# Substitutions in a nanobody designed against the quinol monooxygenase YgiN

The target, YgiN from Flavobacteriaceae: MKKTIIAHFNVKEAKTTAFLKITKALVKDSNTEIGCITYRFFKEIDRENNYVIYEKYDNESAIEIHNNSKHFQRFIEAVPALLTKEPIIEIF

The starting nanobody (VHH): QVQLVESGGGLVQAGDSLRLSCAASGRNVYFSTMGWFRQAPGKERERVASIDGASGKTDYADSVKGRFTISRDNAKRTLYLQMNTLKPEDTAVYYCAARNIMGREYWGQGTQVTVSS

Predicted structure:
């Protein structure tokens, strides 16, 4: 069953450039995954510090592959220092 | 709000098996690590088993290795601990715990496991 994930990030104002850099790398590499249908990165227009990643996968196994990828692990290790609070994850 | 709730504890005889469950409720938060801890009366809380959120790699305390198995079901947002060949020394309150990527820890209320000889 196809799965959609929407991840919400609130970024420290002084860390925006670093966040964009690591997140763009994550997006590029995630789109090379066979089971990843869509991996897109958005900024919320009227909120300077809010960003969203929209992800769609063929199935739960594709999500597990993504979560185990080196590009995801690098992102997860680096991103906490850049955020004001824990990300909000929605799964559909 | 994120809540962890354990279930499946109880009184069993030595040699029996028991399966603990830990259900996560509330906002869907990515957990970088999840695990089971236990605390016997008069002892410090100790790690029993853990599972890495990204890789799924498991790790066990030596005292339970080969007898206990940690697993998860992401679709149900549930963590499990299968406890086989239980011993009186396994008697403790068992806690489910998780850590998010910001380092915040979430703990359940605990479930009592009592193993009689």
């Amino acid at each position: 069953m196809k799965k959609t994930i929407i991840a919400h990030f609130n970024v420290k104002e002084a860390k925006t450039t670093a966040f964009l850099k690591i997140t763009k790398a994550l997006v590029k590499d995630s789109n090379t995954e066979i089971g990843c249908i869509t991996y897109r990165f958005f900024k919320e227009i009227d909120r300077e510090n809010n960003y969203v990643i929209y992800e769609k996968y063929d199935n739960e196994s594709a999500i597990e592959i993504h979560n185990n990828s080196k590009h995801f692990q690098r992102f997860i290790e680096a991103v906490p220092a850049l955020l004001t609070k824990e990300p909000i994850i929605e799964i559909f | 709000q994120v809540q962890l709730v354990e279930s499946g504890g109880g009184l069993v005889q030595a040699g029996d098996s028991l399966r603990l469950s830990c259900a996560a409720s509330g906002r869907n938060v990515y957990f970088s690590t999840m695990g089971w801890f236990r605390q016997a009366p008069g002892k410090e809380r100790e790690r029993v088993a853990s599972i890495d959120g990204a890789s799924g790699k498991t790790d066990y305390a030596d005292s339970v290795k080969g007898r206990f198995t940690i697993s998860r079901d992401n679709a149900k947002r549930t963590l499990y601990l299968q406890m086989n060949t239980l011993k009186p020394e396994d008697t403790a309150v068992y806690y489910c715990a998780a850590r998010n990527i910001m380092g915040r820890e979430y703990w359940g209320q605990g479930t009592q496991v009592t193993v009689s000889s």

The site comprised target residues in helices (E60, N67, N68, F72, Q73, I76, V79, P80), strands (A7, I88, I89, I91) and loops (L83 through P87). Numbering runs sequentially along each chain and follows no antibody scheme. All structures and binding outcomes here were computed, and none was measured.

Each candidate was built on, and compared with, the best design so far, called the current lead. The starting nanobody, which served as the first lead, had no reliable predicted position on the target.

## 1. D52Q, N100D and I101F

The first candidate combined D52Q in the binder's CDR2 with N100D and I101F in CDR3, none of these positions having assignable contacts. The net prediction was poorer binding. The pose remained uncertain, and no single substitution could be blamed.

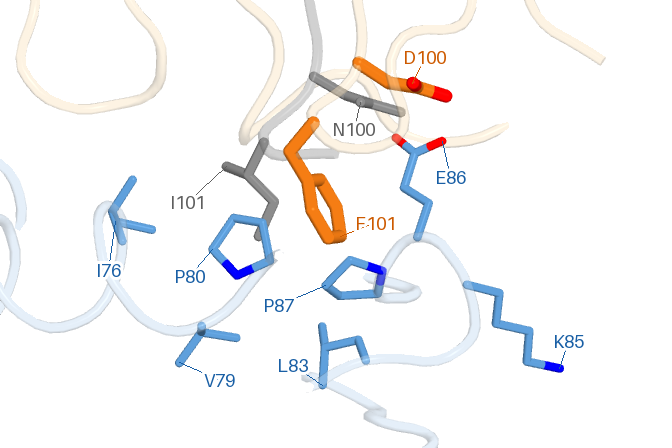
Binder substitutions I101F and N100D with target I76, P80, E86 and P87, showing old side chains in gray, new ones in orange and target residues in blue. Each close-up shows one of several predicted models, with close polar atoms joined by dashes; the text counts only contacts that most of the models share.

## 2. V29K

V29K put a positive charge in CDR1, replacing a small hydrophobic residue with no known partner. In the model, this appeared to leave the binder worse at binding YgiN. No dependable pose emerged to explain why.

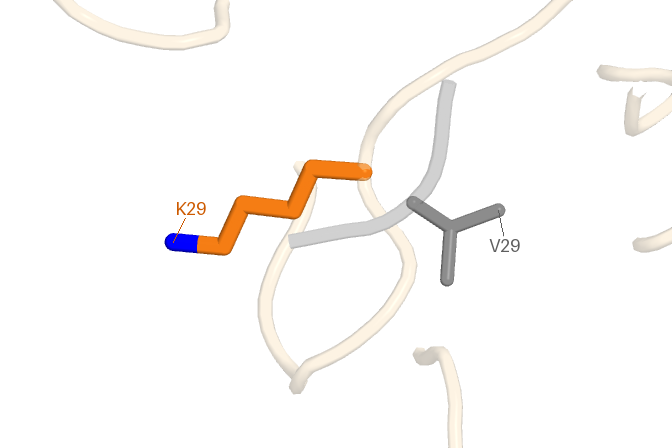
The V29K substitution, with no target residue near enough to draw.

## 3. N100D

N100D was next tried alone, exchanging a CDR3 amide without defined contacts for an acid of similar shape. Predicted affinity came out behind that of the current lead. The pose stayed unresolved, although the result suggested that negative charge was unwelcome here.

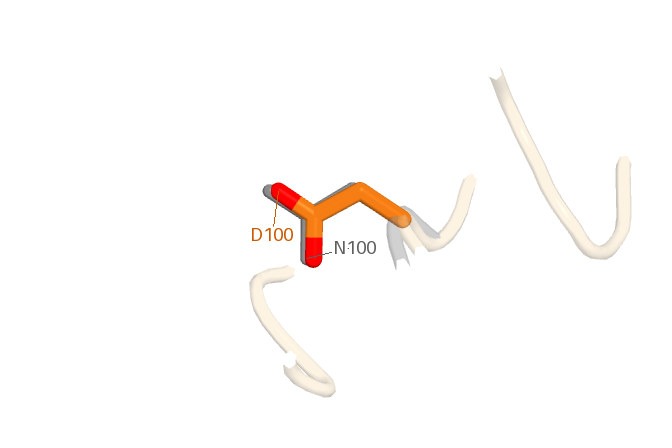
The N100D substitution, with no target residue within drawing range.

## 4. N28T

In CDR1, N28, whose partners were undefined, became threonine, another small polar residue. The computed verdict on binding was neutral. The candidate still lacked a reliable pose and was not kept.

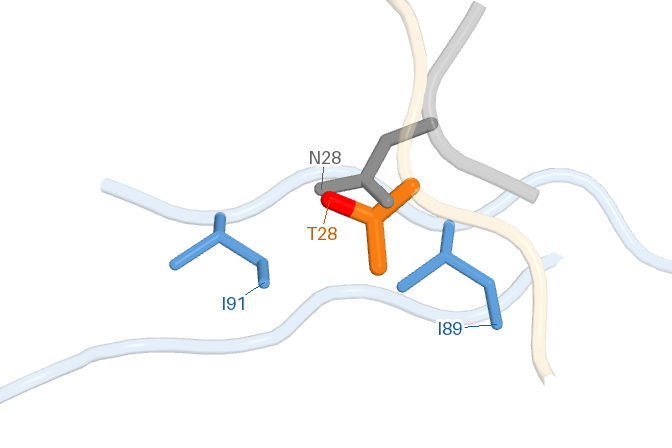
The N28T substitution with target I89 and I91.

## 5. M102L

M102L replaced a flexible CDR3 methionine, as yet without assignable contacts, with branched leucine. The calculation pointed to poorer binding. With neither design securely placed, the cause could not be traced.

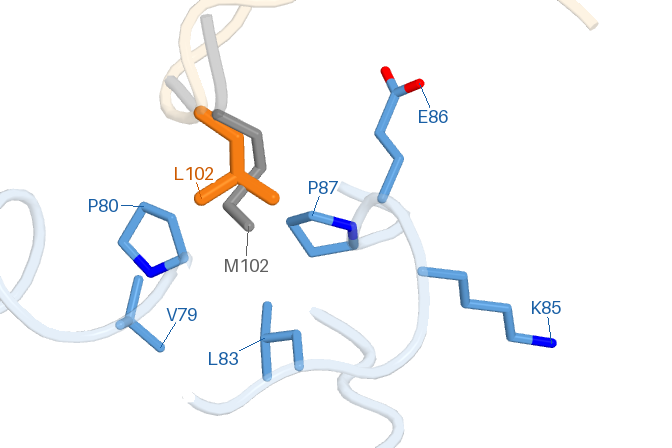
The M102L substitution with target P80, L83, K85 and E86.

## 6. A54P, N100I and I101R

This candidate introduced proline into CDR2 (A54P) and changed the polarity of adjacent CDR3 residues (N100I and I101R), all at positions without established contacts. As modelled, it was less able to bind. Its pose was uncertain too, and the individual effects were inseparable.

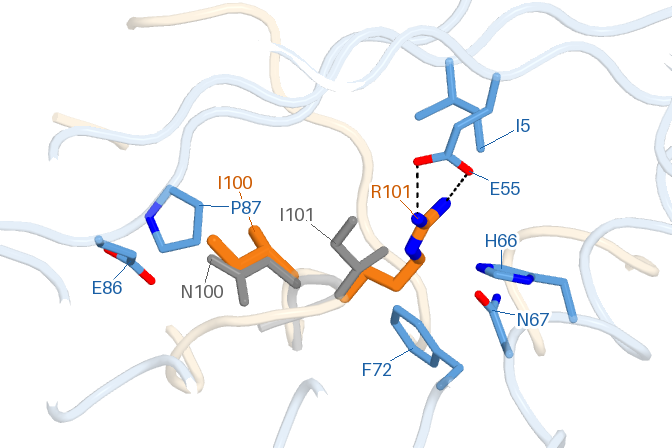
The I101R and N100I substitutions with target E55, H66, F72, E86 and P87.

## 7. Y30E

Y30E exchanged a CDR1 aromatic ring, whose partners were unknown, for a carboxylate. Expected affinity fell behind that of the current lead, still the starting nanobody. The loss of a broad packing surface was a plausible cause, but no trustworthy pose was available to confirm it.

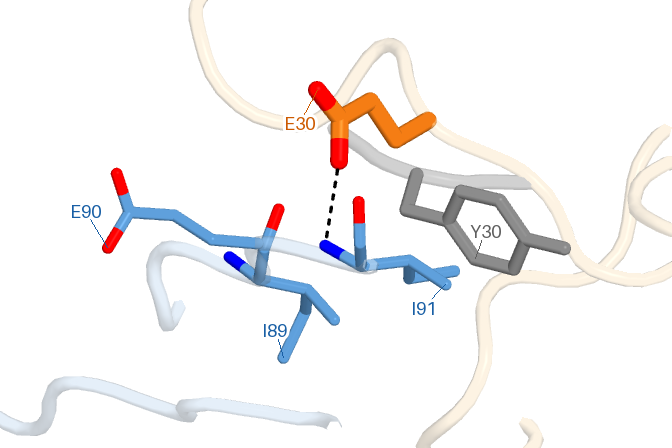
The Y30E substitution with target I89, E90 and I91.

## 8. A54I

A54I enlarged a CDR2 alanine that had no identifiable contacts. The predicted effect on binding was favorable, and this candidate became the current lead. The binder now adopted a defined pose, with I54 resting against target F72 and I76. Isoleucine probably reached this hydrophobic helical surface in a way that alanine's methyl group could not, giving the nanobody an anchor.

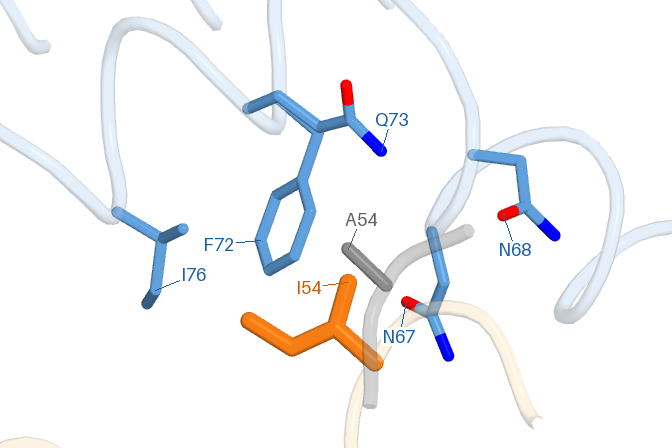
The A54I substitution with target N67, N68, F72, Q73 and I76.

## 9. T33E

T33E added negative charge to CDR1 at a residue that made no consistent contact with YgiN. The result was improved predicted binding, and the substitution was carried forward.

E33 had no persistent target partner either, but the loop around it shifted. Binder N28 gained a main-chain hydrogen bond with the backbone of target I89, and binder Y30 moved from I91 onto F72 and I76. Meanwhile, binder F31 lost its contacts with F72 and I89. The benefit was therefore probably indirect, arising from a differently seated CDR1, though the contacts did not reveal how glutamate caused the shift.

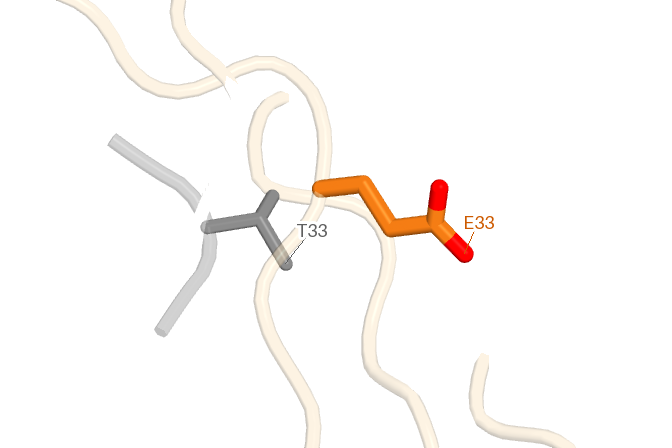
The T33E substitution, with no target residue close enough to be shown.

## 10. M102L

M102L was tried again in the current lead, where the CDR3 methionine lay against target P80, L83, K85 and E86. In the model, it left the binder far worse at binding, and the pose ceased to be reliable. Leucine is similarly hydrophobic but shorter and branched, so methionine's reach and flexibility may have been needed to follow this target loop. That reading also fitted candidate 5.

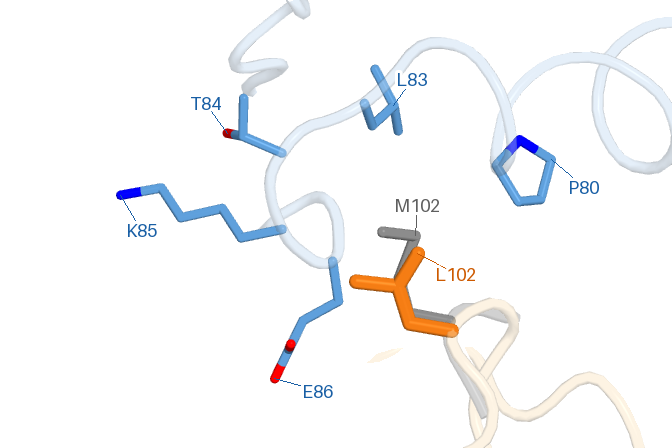
The M102L substitution with target P80, L83, T84, K85 and E86.

## 11. N28G, N100I and R104Y

N28G was combined with N100I and R104Y. In CDR1, N28 had packed against target I89 and hydrogen-bonded to its backbone; in CDR3, N100 had lain against target E86, which R104 only grazed. Computed affinity came out far behind that of the current lead, and the binder could no longer be placed with confidence. Glycine may have loosened CDR1, or isoleucine may have been a poor neighbor for the acidic E86, but neither effect was isolated.

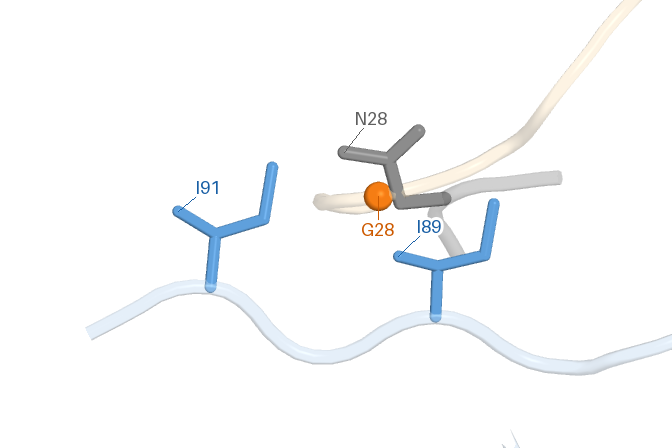
The N28G substitution with target I89 and I91.

## 12. N28R

N28R placed a long, basic side chain at the CDR1 position that packed against target I89 and bonded to its backbone. The modelled verdict was neutral, so the current lead stood. R28 preserved both interactions and also reached I91. A bond between backbones needs no particular side chain, which may explain the tolerance, and the added contact brought no evident gain.

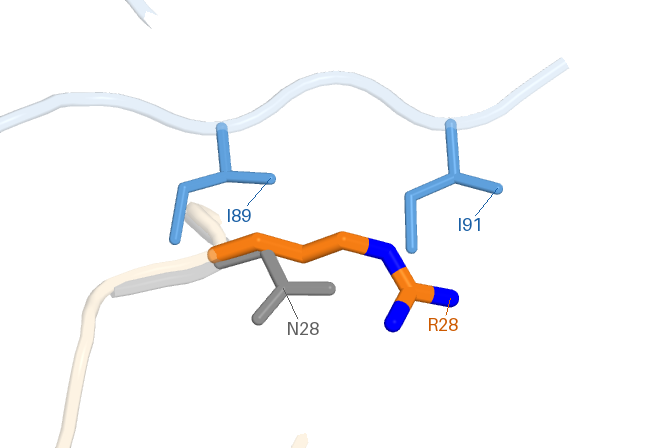
The N28R substitution with target I89 and I91.

## 13. N100S

N100S shortened the CDR3 residue that rested against target E86. The prediction was improved binding, and this candidate became the current lead. S100 formed a hydrogen bond to E86 where asparagine had merely packed. A small hydroxyl donor plausibly suited the glutamate, an interpretation consistent with the earlier setback for N100D, which would bring like charges together in this pose.

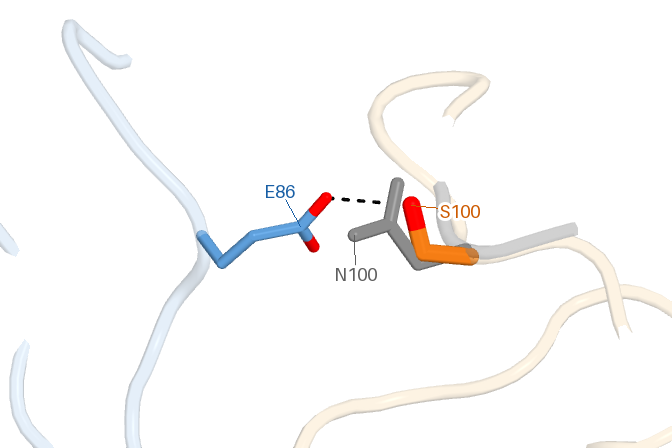
The N100S substitution with target E86.

## 14. I101L

I101L replaced the CDR3 isoleucine that contacted target I76, P80 and P87 with its isomer. According to the model, the binder became far worse at binding YgiN.

L101 nevertheless touched the same residues, and new hydrogen bonds appeared from binder N28 to the backbone of target I89 and from the backbone of binder M102 to target E86. The contacts thus did not explain the loss. Isoleucine branches closer to the main chain, and may have fitted this surface or held the loop's shape better.

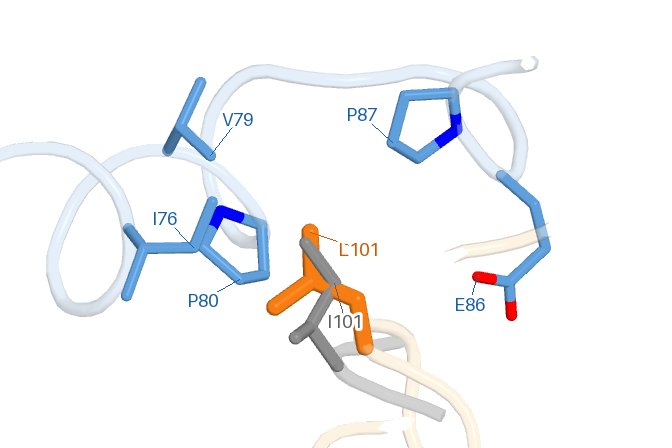
The I101L substitution with target I76, V79, P80, E86 and P87.

## 15. N28A, I54Q and I101Y

This candidate altered every CDR through N28A, I54Q and I101Y. N28 had engaged target I89, I54 had covered F72 and I76, and I101 had sat against I76, P80 and P87. Predicted affinity fell far behind that of the current lead, and no reliable pose remained. A polar amide at 54 and a bulky ring at 101 could each have disrupted hydrophobic packing, but the loss could not be apportioned among the three substitutions.

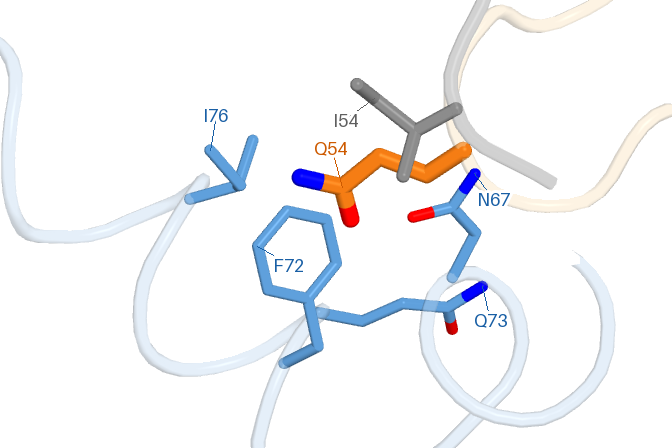
The I54Q substitution with target N67, F72, Q73 and I76.

## 16. N28R

N28R was repeated with S100 present, CDR1's N28 still packing against target I89 and bonding to its backbone. The computed verdict was neutral, and the substitution was not retained. Arginine again kept these interactions and extended to I91. The backbone of binder I54 also gained a hydrogen bond to target Q73, and framework A75 met target E60. Additional contacts evidently did not guarantee stronger predicted binding.

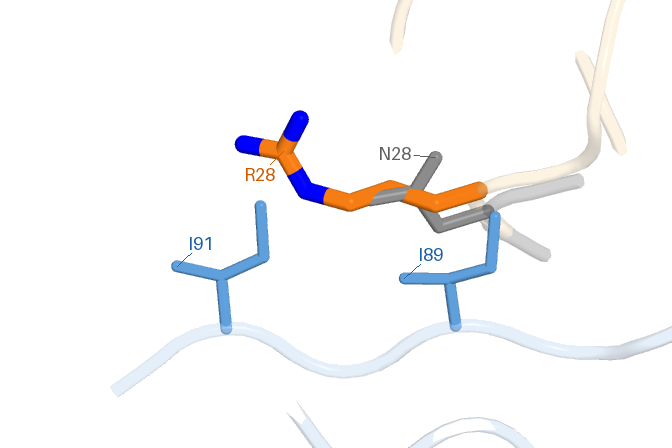
The N28R substitution in the S100 background, with target I89 and I91.

## 17. R27Y

R27Y replaced the CDR1 arginine that lay against target I88 with an aromatic residue. Predicted binding was essentially unaffected, and the current lead was unchanged. Y27 also packed against I88, suggesting that either arginine's aliphatic stem or a ring could supply this contact, and that the charge mattered little.

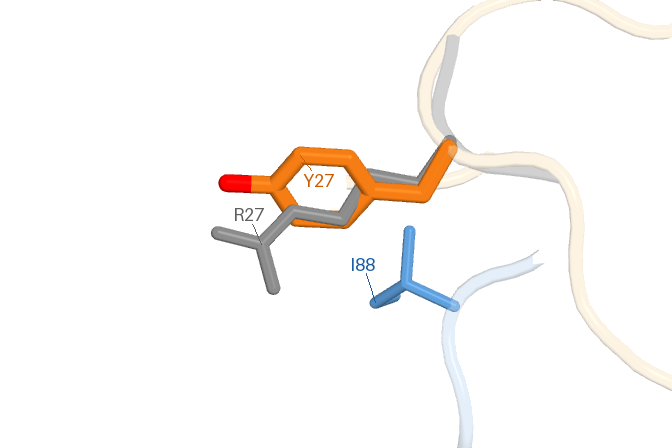
The R27Y substitution with target I88.

## 18. N28R, V29I and S55T

N28R and V29I in CDR1 were combined with S55T in CDR2. Beforehand, N28 had packed and hydrogen-bonded at target I89, V29 had rested against E86, and S55 had only brushed N68 and Q73. In the model, the combination left the binder better at binding, and it became the current lead.

R28 kept the I89 interactions and added I91, I29 remained against E86, and T55 packed against Q73. Since N28R alone had been neutral, the gain probably involved the slightly larger side chain at 29 or 55, or the substitutions acting together.

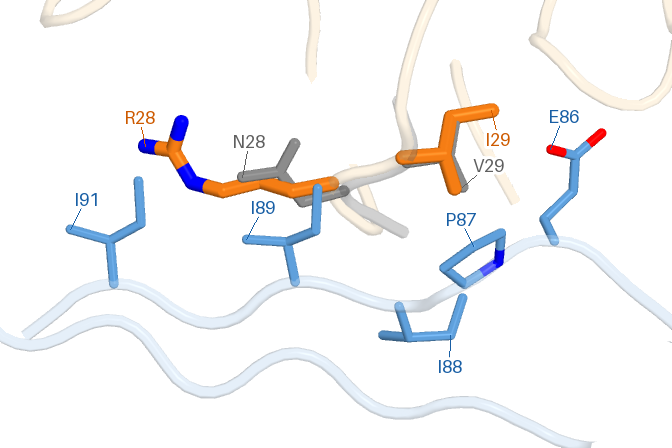
The N28R and V29I substitutions with target E86, P87, I88, I89 and I91.

## What the target favored

Candidate 18 was the best design overall, carrying N28R, V29I, T33E, A54I, S55T and N100S. It had a confidently modelled interface and was predicted to bind far better than the starting nanobody.

Its sequence was: QVQLVESGGGLVQAGDSLRLSCAASGRRIYFSEMGWFRQAPGKERERVASIDGITGKTDYADSVKGRFTISRDNAKRTLYLQMNTLKPEDTAVYYCAARSIMGREYWGQGTQVTVSS

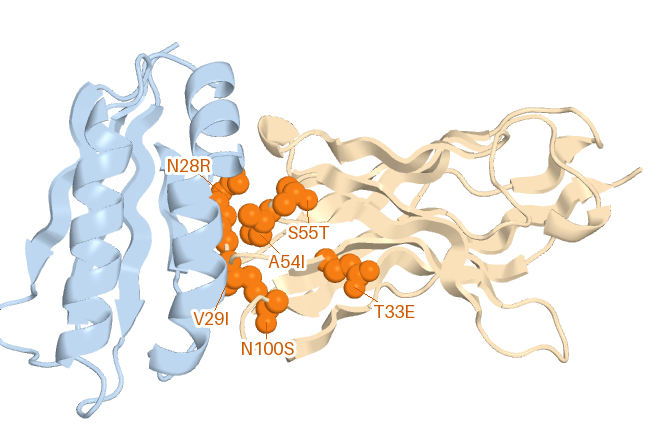
The final complex, with the target in pale blue, the binder in pale orange and side chains that differ from the start as orange spheres.

The predictions favored hydrophobic coverage of target F72, I76, P80 and P87, supplied by binder Y30, I54 and I101, with flexible M102 extending along P80, L83, K85 and E86. Target E86 was best served by a small hydrogen-bond donor at binder position 100, with I29 packed alongside. At the target strand, position 28 provided a backbone hydrogen bond to I89 and accepted asparagine or arginine, while position 27 met I88 about equally well with arginine or tyrosine. Glutamate was preferred to threonine at 33 despite lacking a steady contact, and T55 against Q73 was supported only as part of a combination.

Above all, the predictions argued against leucine at 101 or 102, where seemingly conservative substitutions carried large penalties. They also disfavored lysine at 29 and acidic residues at 30 or 100, although that evidence came from designs without a reliable pose. Throughout, side-chain shape and placement appeared to matter more than simply touching more of YgiN.